Biochemist: The target is a putative YscF-family type III secretion system protein from Microscilla, possibly just one domain of it: MKSLENFQAQALVTSQAQAIKGGTYPDYIQAMQTQLAGIQSNIDTLMSNGISSPSDMMQLQSLMNQYSQQNSALNNLIKTYNDSLKNIAQNMS

The starting design is a 92-residue minibinder: SAEIIKSFLEEQLKKGSPDAFIKVFVFISAVLRKLEKKDVPKEERREILKIALEAIEEVLKANEKAPGDEGLPENDVEGIKALREKIKKLLS

Backbone model:
Amino acid sequence: MKSLENFQAQALVTSQAQAIKGGTYPDYIQAMQTQLAGIQSNIDTLMSNGISSPSDMMQLQSLMNQYSQQNSALNNLIKTYNDSLKNIAQNMS
Amino acid sequence: SAEIIKSFLEEQLKKGSPDAFIKVFVFISAVLRKLEKKDVPKEERREILKIALEAIEEVLKANEKAPGDEGLPENDVEGIKALREKIKKLLS
């Protein structure tokens, strides 16, 4: 049976992980999430107007490339942030 | 149209890269939002949803076969799985 003190320490780490997954990221990560939402909105607008010309297809491809690049950057930021939280948790022991 | 949607998705799936899989995800998300706003015939709507579901399932299957660090990051996979469940619900 795990001790009450050990259970409380595990509960704190779990709460921090849940806050991160719940979208309570630092402002710089939230700003990048907002940028991705903006690119999504531009894609939605283009799709709503219809893809009828080579120019429309080129614009769609450009927006898709922007999305993919920013999504990769966001994942890297999240990974770096999660790694820093892991280091903090290890140093608290 | 269903034909344009299918052609775009097949092009990305042929590439098979994580980059192409993200483009499949964001494209299908945009298609679903368009279907929510537009009054599309029931038969065409179901055809588009089936095409989208098939593409999403192919992405997930291909990602499962990818070597460890060459696959999609976990939070991207979680987003794609959520999109799959949304499409299934719309088809049910």
């Amino acid at each position: 049976m795990k001790s009450l003190e050990n259970f409380q320490a595990q509960a704190l780490v779990t709460s921090q992980a849940q806050a991160i997954k719940g979208g309570t990221y630092p402002d710089y990560i939230q700003a990048m999430q907002t940028q991705l939402a903006g690119i999504q909105s531009n894609i939605d607008t283009l799709m709503s107007n219809g893809i009828s010309s080579p120019s429309d297809m080129m614009q769609l491809q450009s927006l898709m490339n922007q999305y993919s690049q920013q999504n990769s950057a966001l994942n890297n930021l999240i990974k770096t942030y999660n790694d820093s939280l892991k280091n903090i948790a290890q140093n608290m022991s | 149209s269903a034909e344009i949607i299918k052609s775009f998705l097949e092009e990305q799936l042929k590439k098979g890269s994580p980059d192409a899989f993200i483009k499949v995800f964001v494209f299908i998300s945009a298609v679903l939002r368009k279907l929510e706003k537009k009054d599309v015939p029931k038969e065409e709507r179901r055809e588009i949803l089936k095409i989208a579901l098939e593409a999403i399932e192919e992405v997930l299957k291909a990602n499962e076969k990818a070597p460890g660090d060459e696959g999609l990051p976990e939070n991207d996979v979680e987003g794609i799985k959520a999109l799959r469940e949304k499409i299934k619900k719309l088809l049910s």

How does it sit?

Structural biologist: The structures and binding outcomes here are all computational estimates, with nothing measured. The binder lays helix 2 along a mostly helical site. Its I22, V26 and F27 cover a hydrophobic strip formed by target I43, M47, L60, M64 and Y67, while F8 reaches target M64 from helix 1. Around them, binder D19, K23 and K34 hydrogen-bond to target S68, N65 and the M47 backbone, respectively, and R33 forms a salt bridge with target D44. Binder P73 and D76 meet the target around its N71 and N75.

Biochemist: What does I22Y+K23Y+F27V+K38N do?

Structural biologist: Predicted affinity falls sharply, and no reliable pose emerges. Helix 2 gains bulky rings at 22 and 23 while losing the one that covered target M47, L60 and M64, which plausibly spoils the fit. K38, in a loop, only grazed target S48.

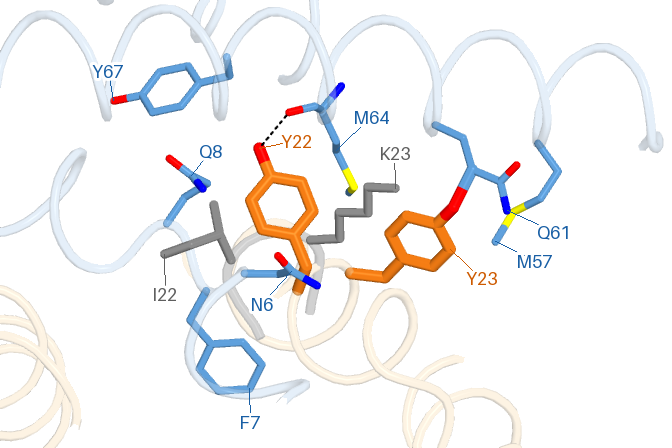
Binder K23Y and I22Y with target residues including M64 and Y67; close-ups show old side chains gray, new ones orange and target residues blue. Only one of the repeated predictions is pictured each time, with dashes for its possible hydrogen bonds; some don't hold up in repeat predictions, and the text doesn't count them.

Biochemist: And I4L+D19L?

Structural biologist: Predicted affinity falls. Leucine at 19 rests against target S68 and hydrogen-bonds through its backbone, but the pose shifts. A polar side chain may suit that serine better. Position 4, in helix 1, has no consistent contact either way.

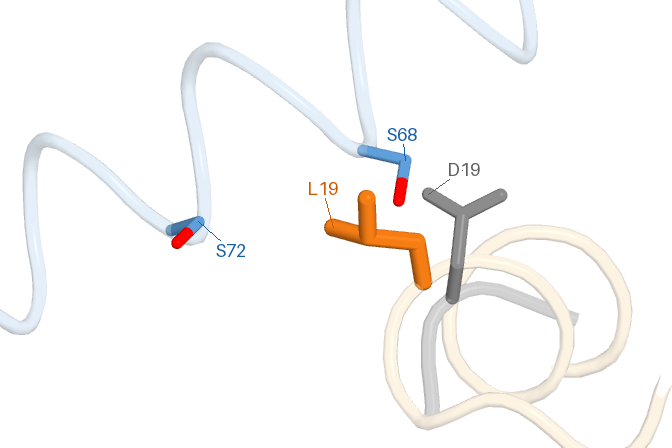
Binder D19L beside target S68 and S72.

Biochemist: How about I4L+K23Q+K38W+N75M?

Structural biologist: This lowers predicted affinity. Q23 hydrogen-bonds to target Q61, N65 and S68, L4 reaches target I51, and M75 in helix 4 meets target N75 and I78. However, W38 finds no partner, F8 leaves target M64, and D19 loses its hydrogen bond. Those losses may outweigh the gains.

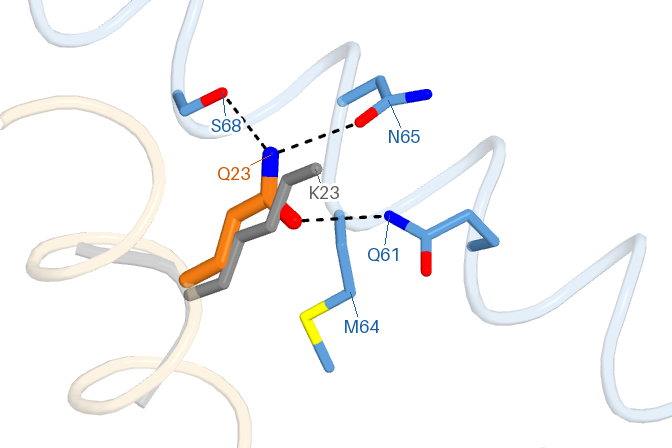
Binder K23Q with target Q61, M64, N65 and S68.

Biochemist: What about K23V+F25Q+A30L+V31Y?

Structural biologist: There is a steep fall in predicted affinity, with no dependable pose. All four lie in helix 2. Valine cannot make K23's hydrogen bond to target N65, and larger residues at 30 and 31 may crowd target M47.

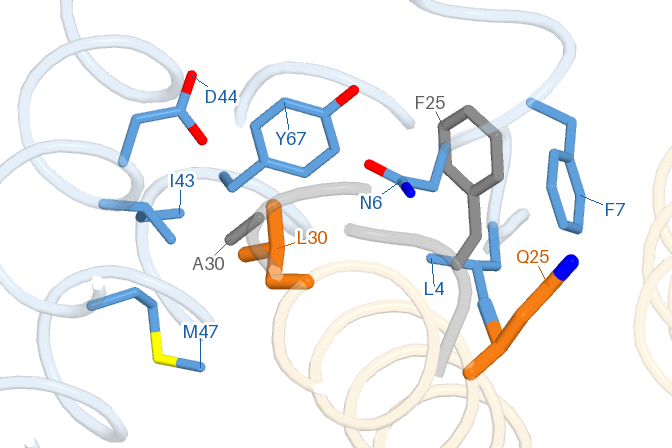
Binder A30L and F25Q with target residues including I43, D44, M47 and Y67.

Biochemist: Does A30M+K38Q+P73V+N75D change anything?

Structural biologist: Predicted affinity plunges, and the placement becomes uncertain. A30 lay just off target I43, D44 and M47, so methionine may not fit. The mutations at 73 and 75 also alter the edge facing target N75, leaving the cause unresolved.

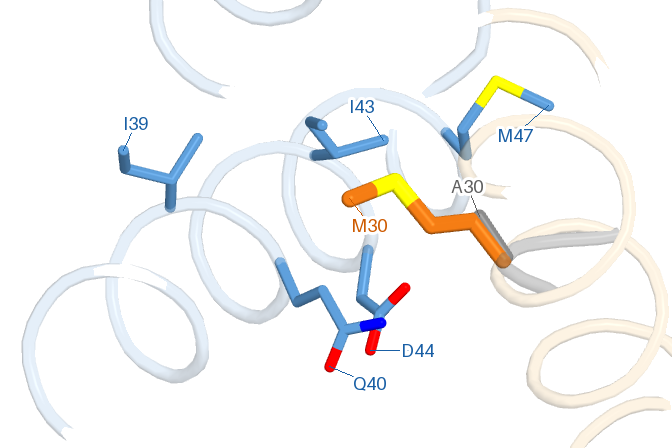
Binder A30M laid onto the earlier pose, near target I43, D44 and M47.

Biochemist: And I22N+F27L+V31Y+K38S?

Structural biologist: Predicted affinity falls a long way. In a shifted pose, N22 only skims target Y67 and S68, L27 misses target L60, and V26 leaves target M64. Y31 meets target M47 and F8 finds new partners, but the weakened hydrophobic center probably matters more.

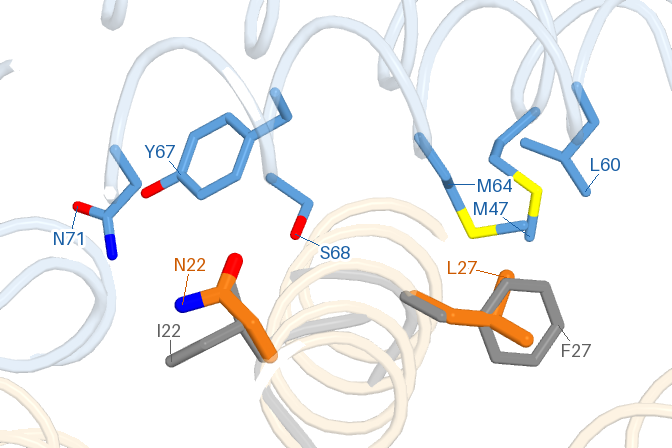
Binder F27L and I22N near target M47, L60, M64 and Y67, with the old binder laid onto the new pose.

Biochemist: What happens with F8Y+V26S+K34E+P73D?

Structural biologist: A large fall in predicted affinity, without a trustworthy pose. V26 sat against target I43, M64 and Y67, a greasy setting likely to disfavor serine. K34E and P73D also bring negative charge to the interface.

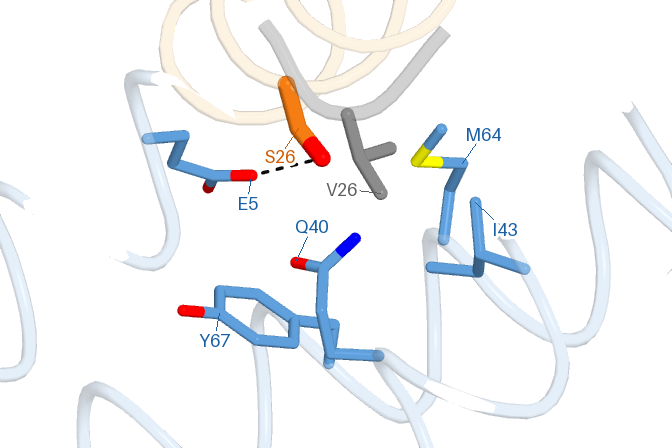
Binder V26S with target residues including I43, M64 and Y67.

Biochemist: And K38Q+P73A?

Structural biologist: Predicted affinity rises, making this the best design so far. Both loop residues keep their partners: Q38 brushes target S48, and A73 rests on target N75. F8 actually loses its contact with target M64, so the contacts do not explain the gain.

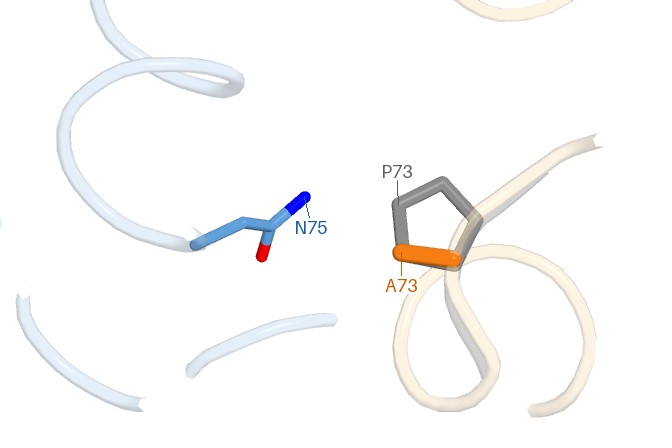
Binder P73A beside target N75.

Biochemist: Building on that, what does I4F+E10Q+D76N+G79Q do?

Structural biologist: Predicted affinity rises again, and all four carry forward. Where isoleucine had no lasting contact, F4 reaches target I51 and M57, plausibly extending the hydrophobic interface, though its share is not isolated. N76 keeps the hydrogen bonds to target N71 and N75, while Q10 and Q79 stay clear of the target.

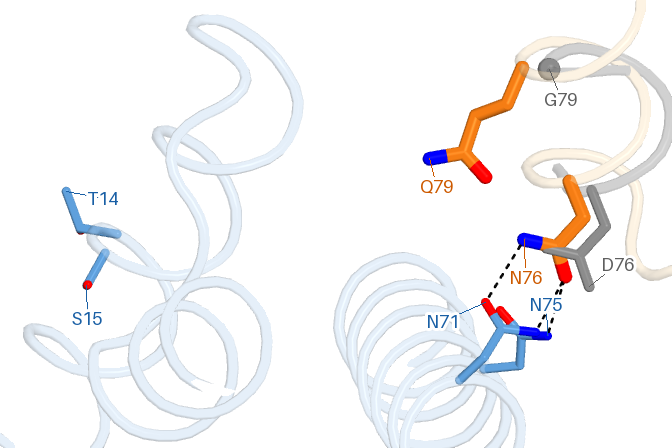
Binder D76N and G79Q with target residues including N71 and N75.

Biochemist: What about F4V+A30T+K34Y+N75H?

Structural biologist: This candidate's predicted affinity falls heavily. V4 lets go of target I51 and M57, Y34 lies on target M47 without the lysine's hydrogen bond, and V26 loses target I43. T30 adds hydrogen bonds to target Q40 and D44, and H75 meets target I78, apparently without making up the difference.

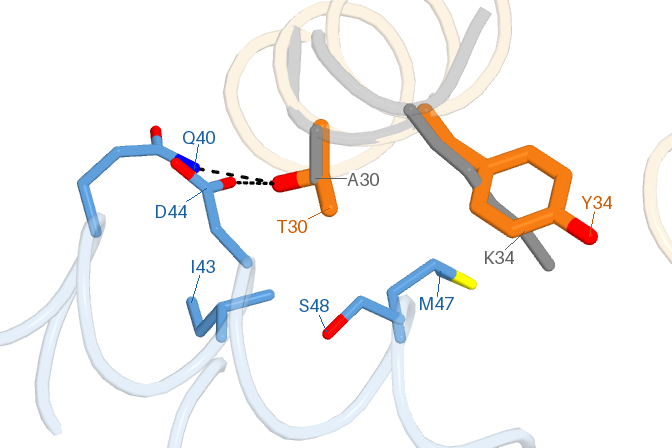
Binder A30T and K34Y with target Q40, I43, D44, M47 and S48.

Biochemist: And F8Y+K23G+F25N+A73G?

Structural biologist: Predicted affinity falls drastically, and no convincing pose remains. Glycine removes the side chains that met target M64 and N65 from position 23 and target N75 from position 73. It may also loosen helix 2.

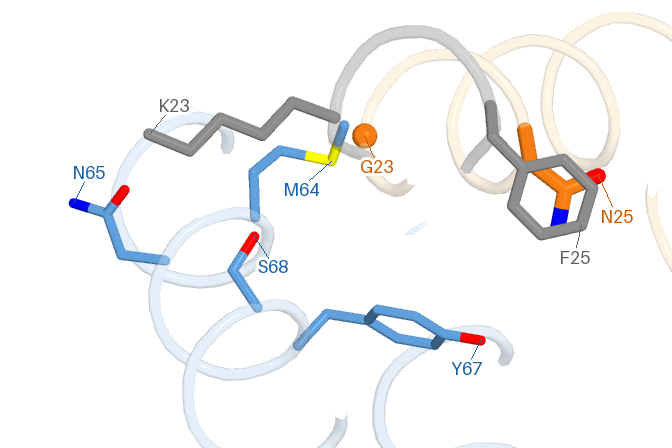
Binder K23G and F25N with target M64, N65, Y67 and S68.

Biochemist: How does F4I+V26N+F27M+A30K fare?

Structural biologist: It falls far in predicted affinity, with no settled placement. The rings at 4 and 27 go, a polar amide faces the hydrophobic strip at 26, and a long lysine replaces the small A30. Any of these could disrupt packing.

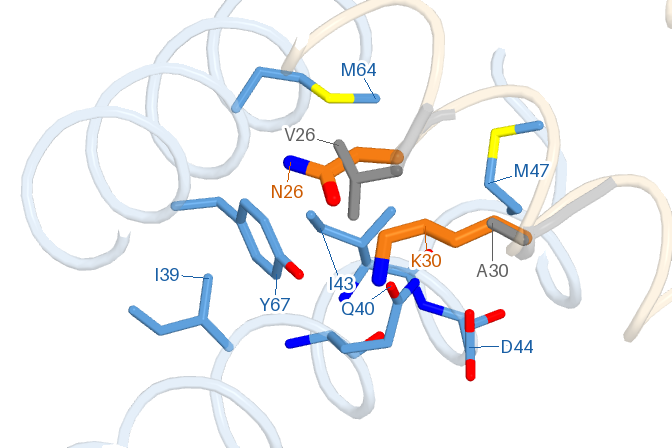
Binder V26N and A30K laid onto the earlier pose, near target I43, D44, M64 and Y67.

Biochemist: And F8Y+F21N+V26P+D39P?

Structural biologist: Predicted affinity rises, so this becomes the best design so far. Y8 settles against target M57 and L60, where F8 only grazed L60 and M64. P26 keeps target M64 and Y67, gives up I43, and hydrogen-bonds through its backbone to target Q40. Meanwhile, A30 picks up target I43, F4 adds target M47, and I22 trades target Y67 for S68. N21 and the loop residue P39 make no regular contact.

Proline often distorts helices, but here its compact nonpolar ring may suit the strip in a way serine and asparagine do not. F8Y also appears in two candidates with large predicted falls, so neither mutation can claim the gain alone.

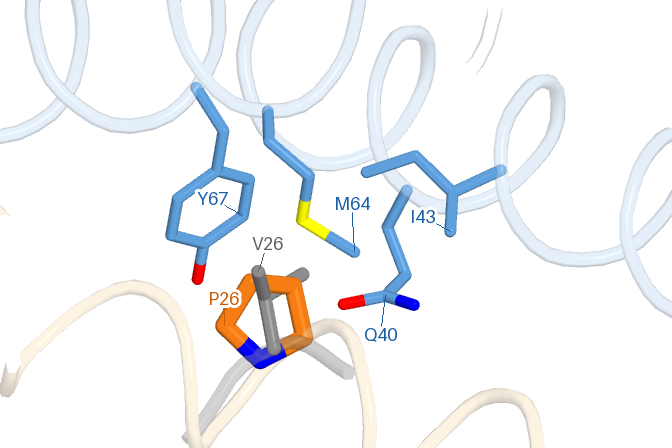
Binder V26P with target Q40, I43, M64 and Y67.

Biochemist: From there, what does K61E+N76D do?

Structural biologist: Predicted affinity holds about level, and neither is kept. Position 61, in helix 3, does not engage the target. D76 hydrogen-bonds to target N71 and N75 just as asparagine does, suggesting that either acceptor serves.

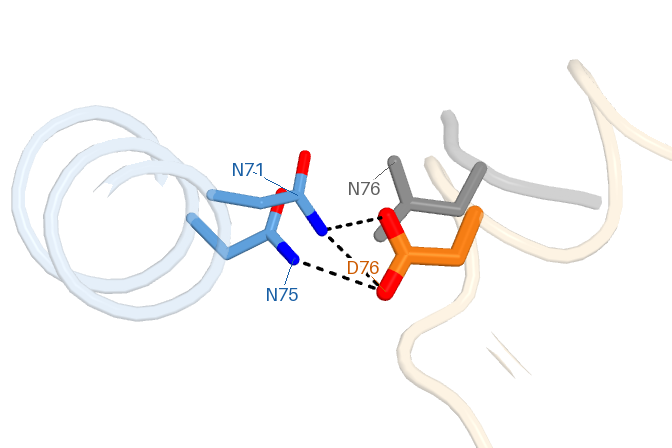
Binder N76D with target N71 and N75.

Biochemist: What about F4Y+D19N+F27M+A30D?

Structural biologist: Predicted affinity falls steeply, and the pose cannot be trusted. D30 would put a negative charge beside target D44 and the nonpolar I43 and M47, a likely mismatch. F27 also loses its ring, and position 4 brings a hydroxyl to a hydrophobic patch.

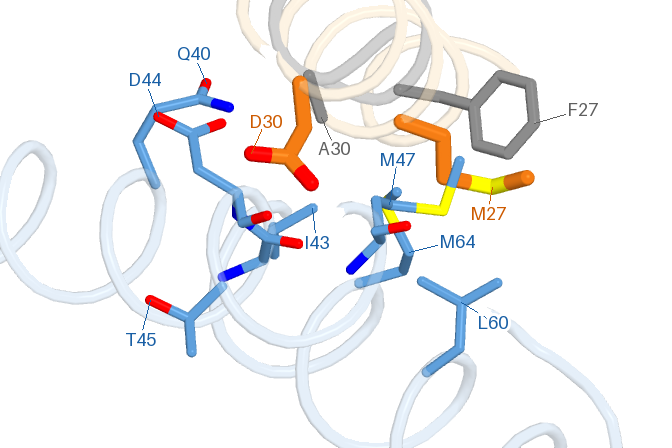
Binder F27M and A30D laid onto the earlier pose, near target D44, M47 and M64.

Biochemist: And K34D+N75Q?

Structural biologist: Little changes in predicted affinity, so the best design so far stays. D34 gives up the hydrogen bond to the target M47 backbone, and Q38 loses one it had formed to target S48. Q75 keeps its bond to target N75 and adds contact with target I78, while Y8 gains target M64. These changes may cancel out.

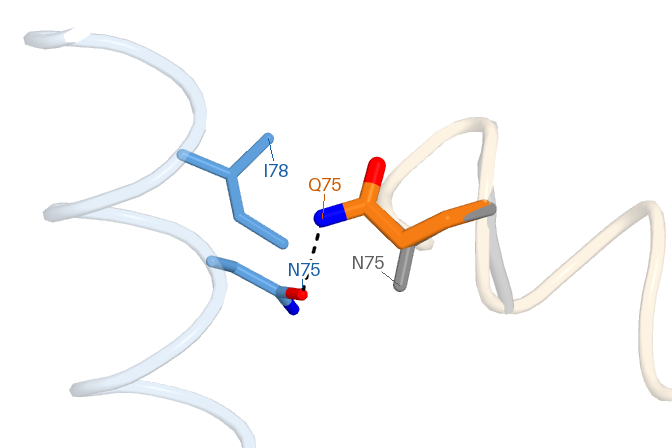
Binder N75Q with target N75 and I78.

Biochemist: How about S29H+Q38T?

Structural biologist: Predicted affinity is essentially unchanged, and the pair is not carried forward. In helix 2, H29 hydrogen-bonds to target Q40 and D44, which serine hardly reached. But R33 loses its salt bridge to target D44, and T38 leaves target S48. It looks like an even trade of polar contacts.

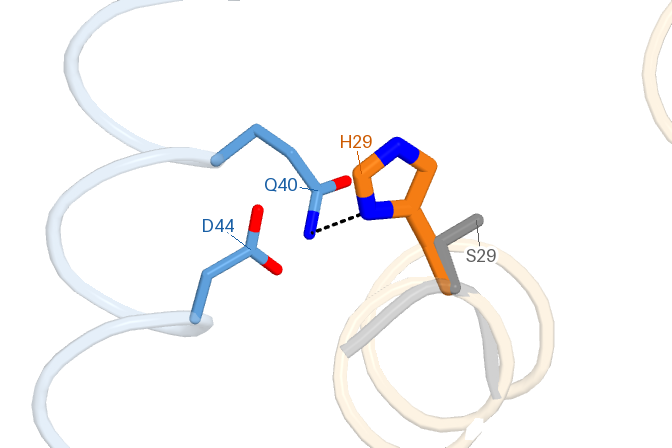
Binder S29H with target Q40 and D44.

Biochemist: What does K23D+F27V+V31F+K34Y do?

Structural biologist: It brings a severe fall in predicted affinity and no credible pose. Short, acidic D23 probably cannot both cover target M64 and reach N65 as lysine does. Valine offers target M47 and M64 less surface than F27, and rings at 31 and 34 may add crowding.

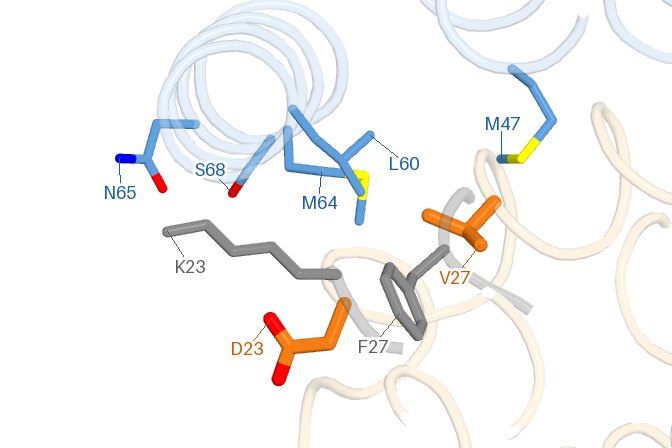
Binder F27V and K23D with target M47, L60, M64, N65 and S68.

Biochemist: And V24I+S29K+Q38N+N76D?

Structural biologist: Predicted affinity falls. K29 leans on target Q40, but the shorter N38 loses glutamine's hydrogen bonds to target S48. K34 also leaves that serine, and I22 leaves target S68, so together these losses may be responsible. I24 makes no lasting contact, and D76 keeps its bonds.

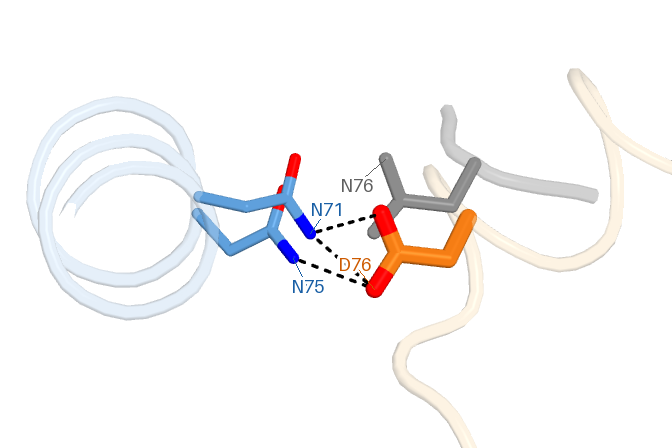
Binder N76D beside target N71 and N75.

Biochemist: Which design comes out best overall?

Structural biologist: The one combining K38Q+P73A, I4F+E10Q+D76N+G79Q and F8Y+F21N+V26P+D39P. Its predicted affinity is far above the starting design's, and its interface is modelled with confidence.

Its sequence is: SAEFIKSYLQEQLKKGSPDANIKVFPFISAVLRKLEKQPVPKEERREILKIALEAIEEVLKANEKAPGDEGLAENNVEQIKALREKIKKLLS

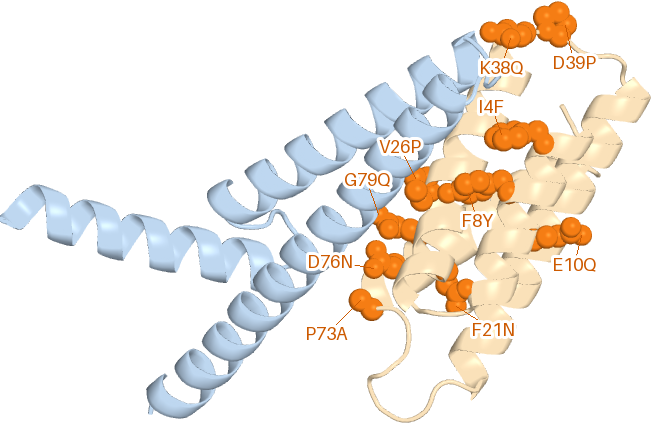
The final complex, with the target pale blue, the binder pale orange and side chains that differ from the start as orange spheres.

Biochemist: So what does this target want from a binder?

Structural biologist: The predictions favor broad nonpolar cover of the target's hydrophobic strip. That means aromatics at binder positions 4, 8 and 27 over target M47, I51, M57, L60 and M64, a compact nonpolar residue at 26 against target M64 and Y67, and isoleucine at 22. They favor a small alanine at 30 and a lysine at 23, spanning target M64 and N65.

Around the rim, they favor polar partners: D19 for target S68, R33 for target D44, K34 and Q38 near target M47 and S48, and asparagine or aspartate at 76 for target N71 and N75. Several of these rim contacts appear exchangeable.

They disfavor enlarging A30, replacing F27 or K23, and putting a polar side chain at 26. Every candidate that does so falls in predicted affinity, though always alongside other mutations, so these are patterns rather than isolated effects.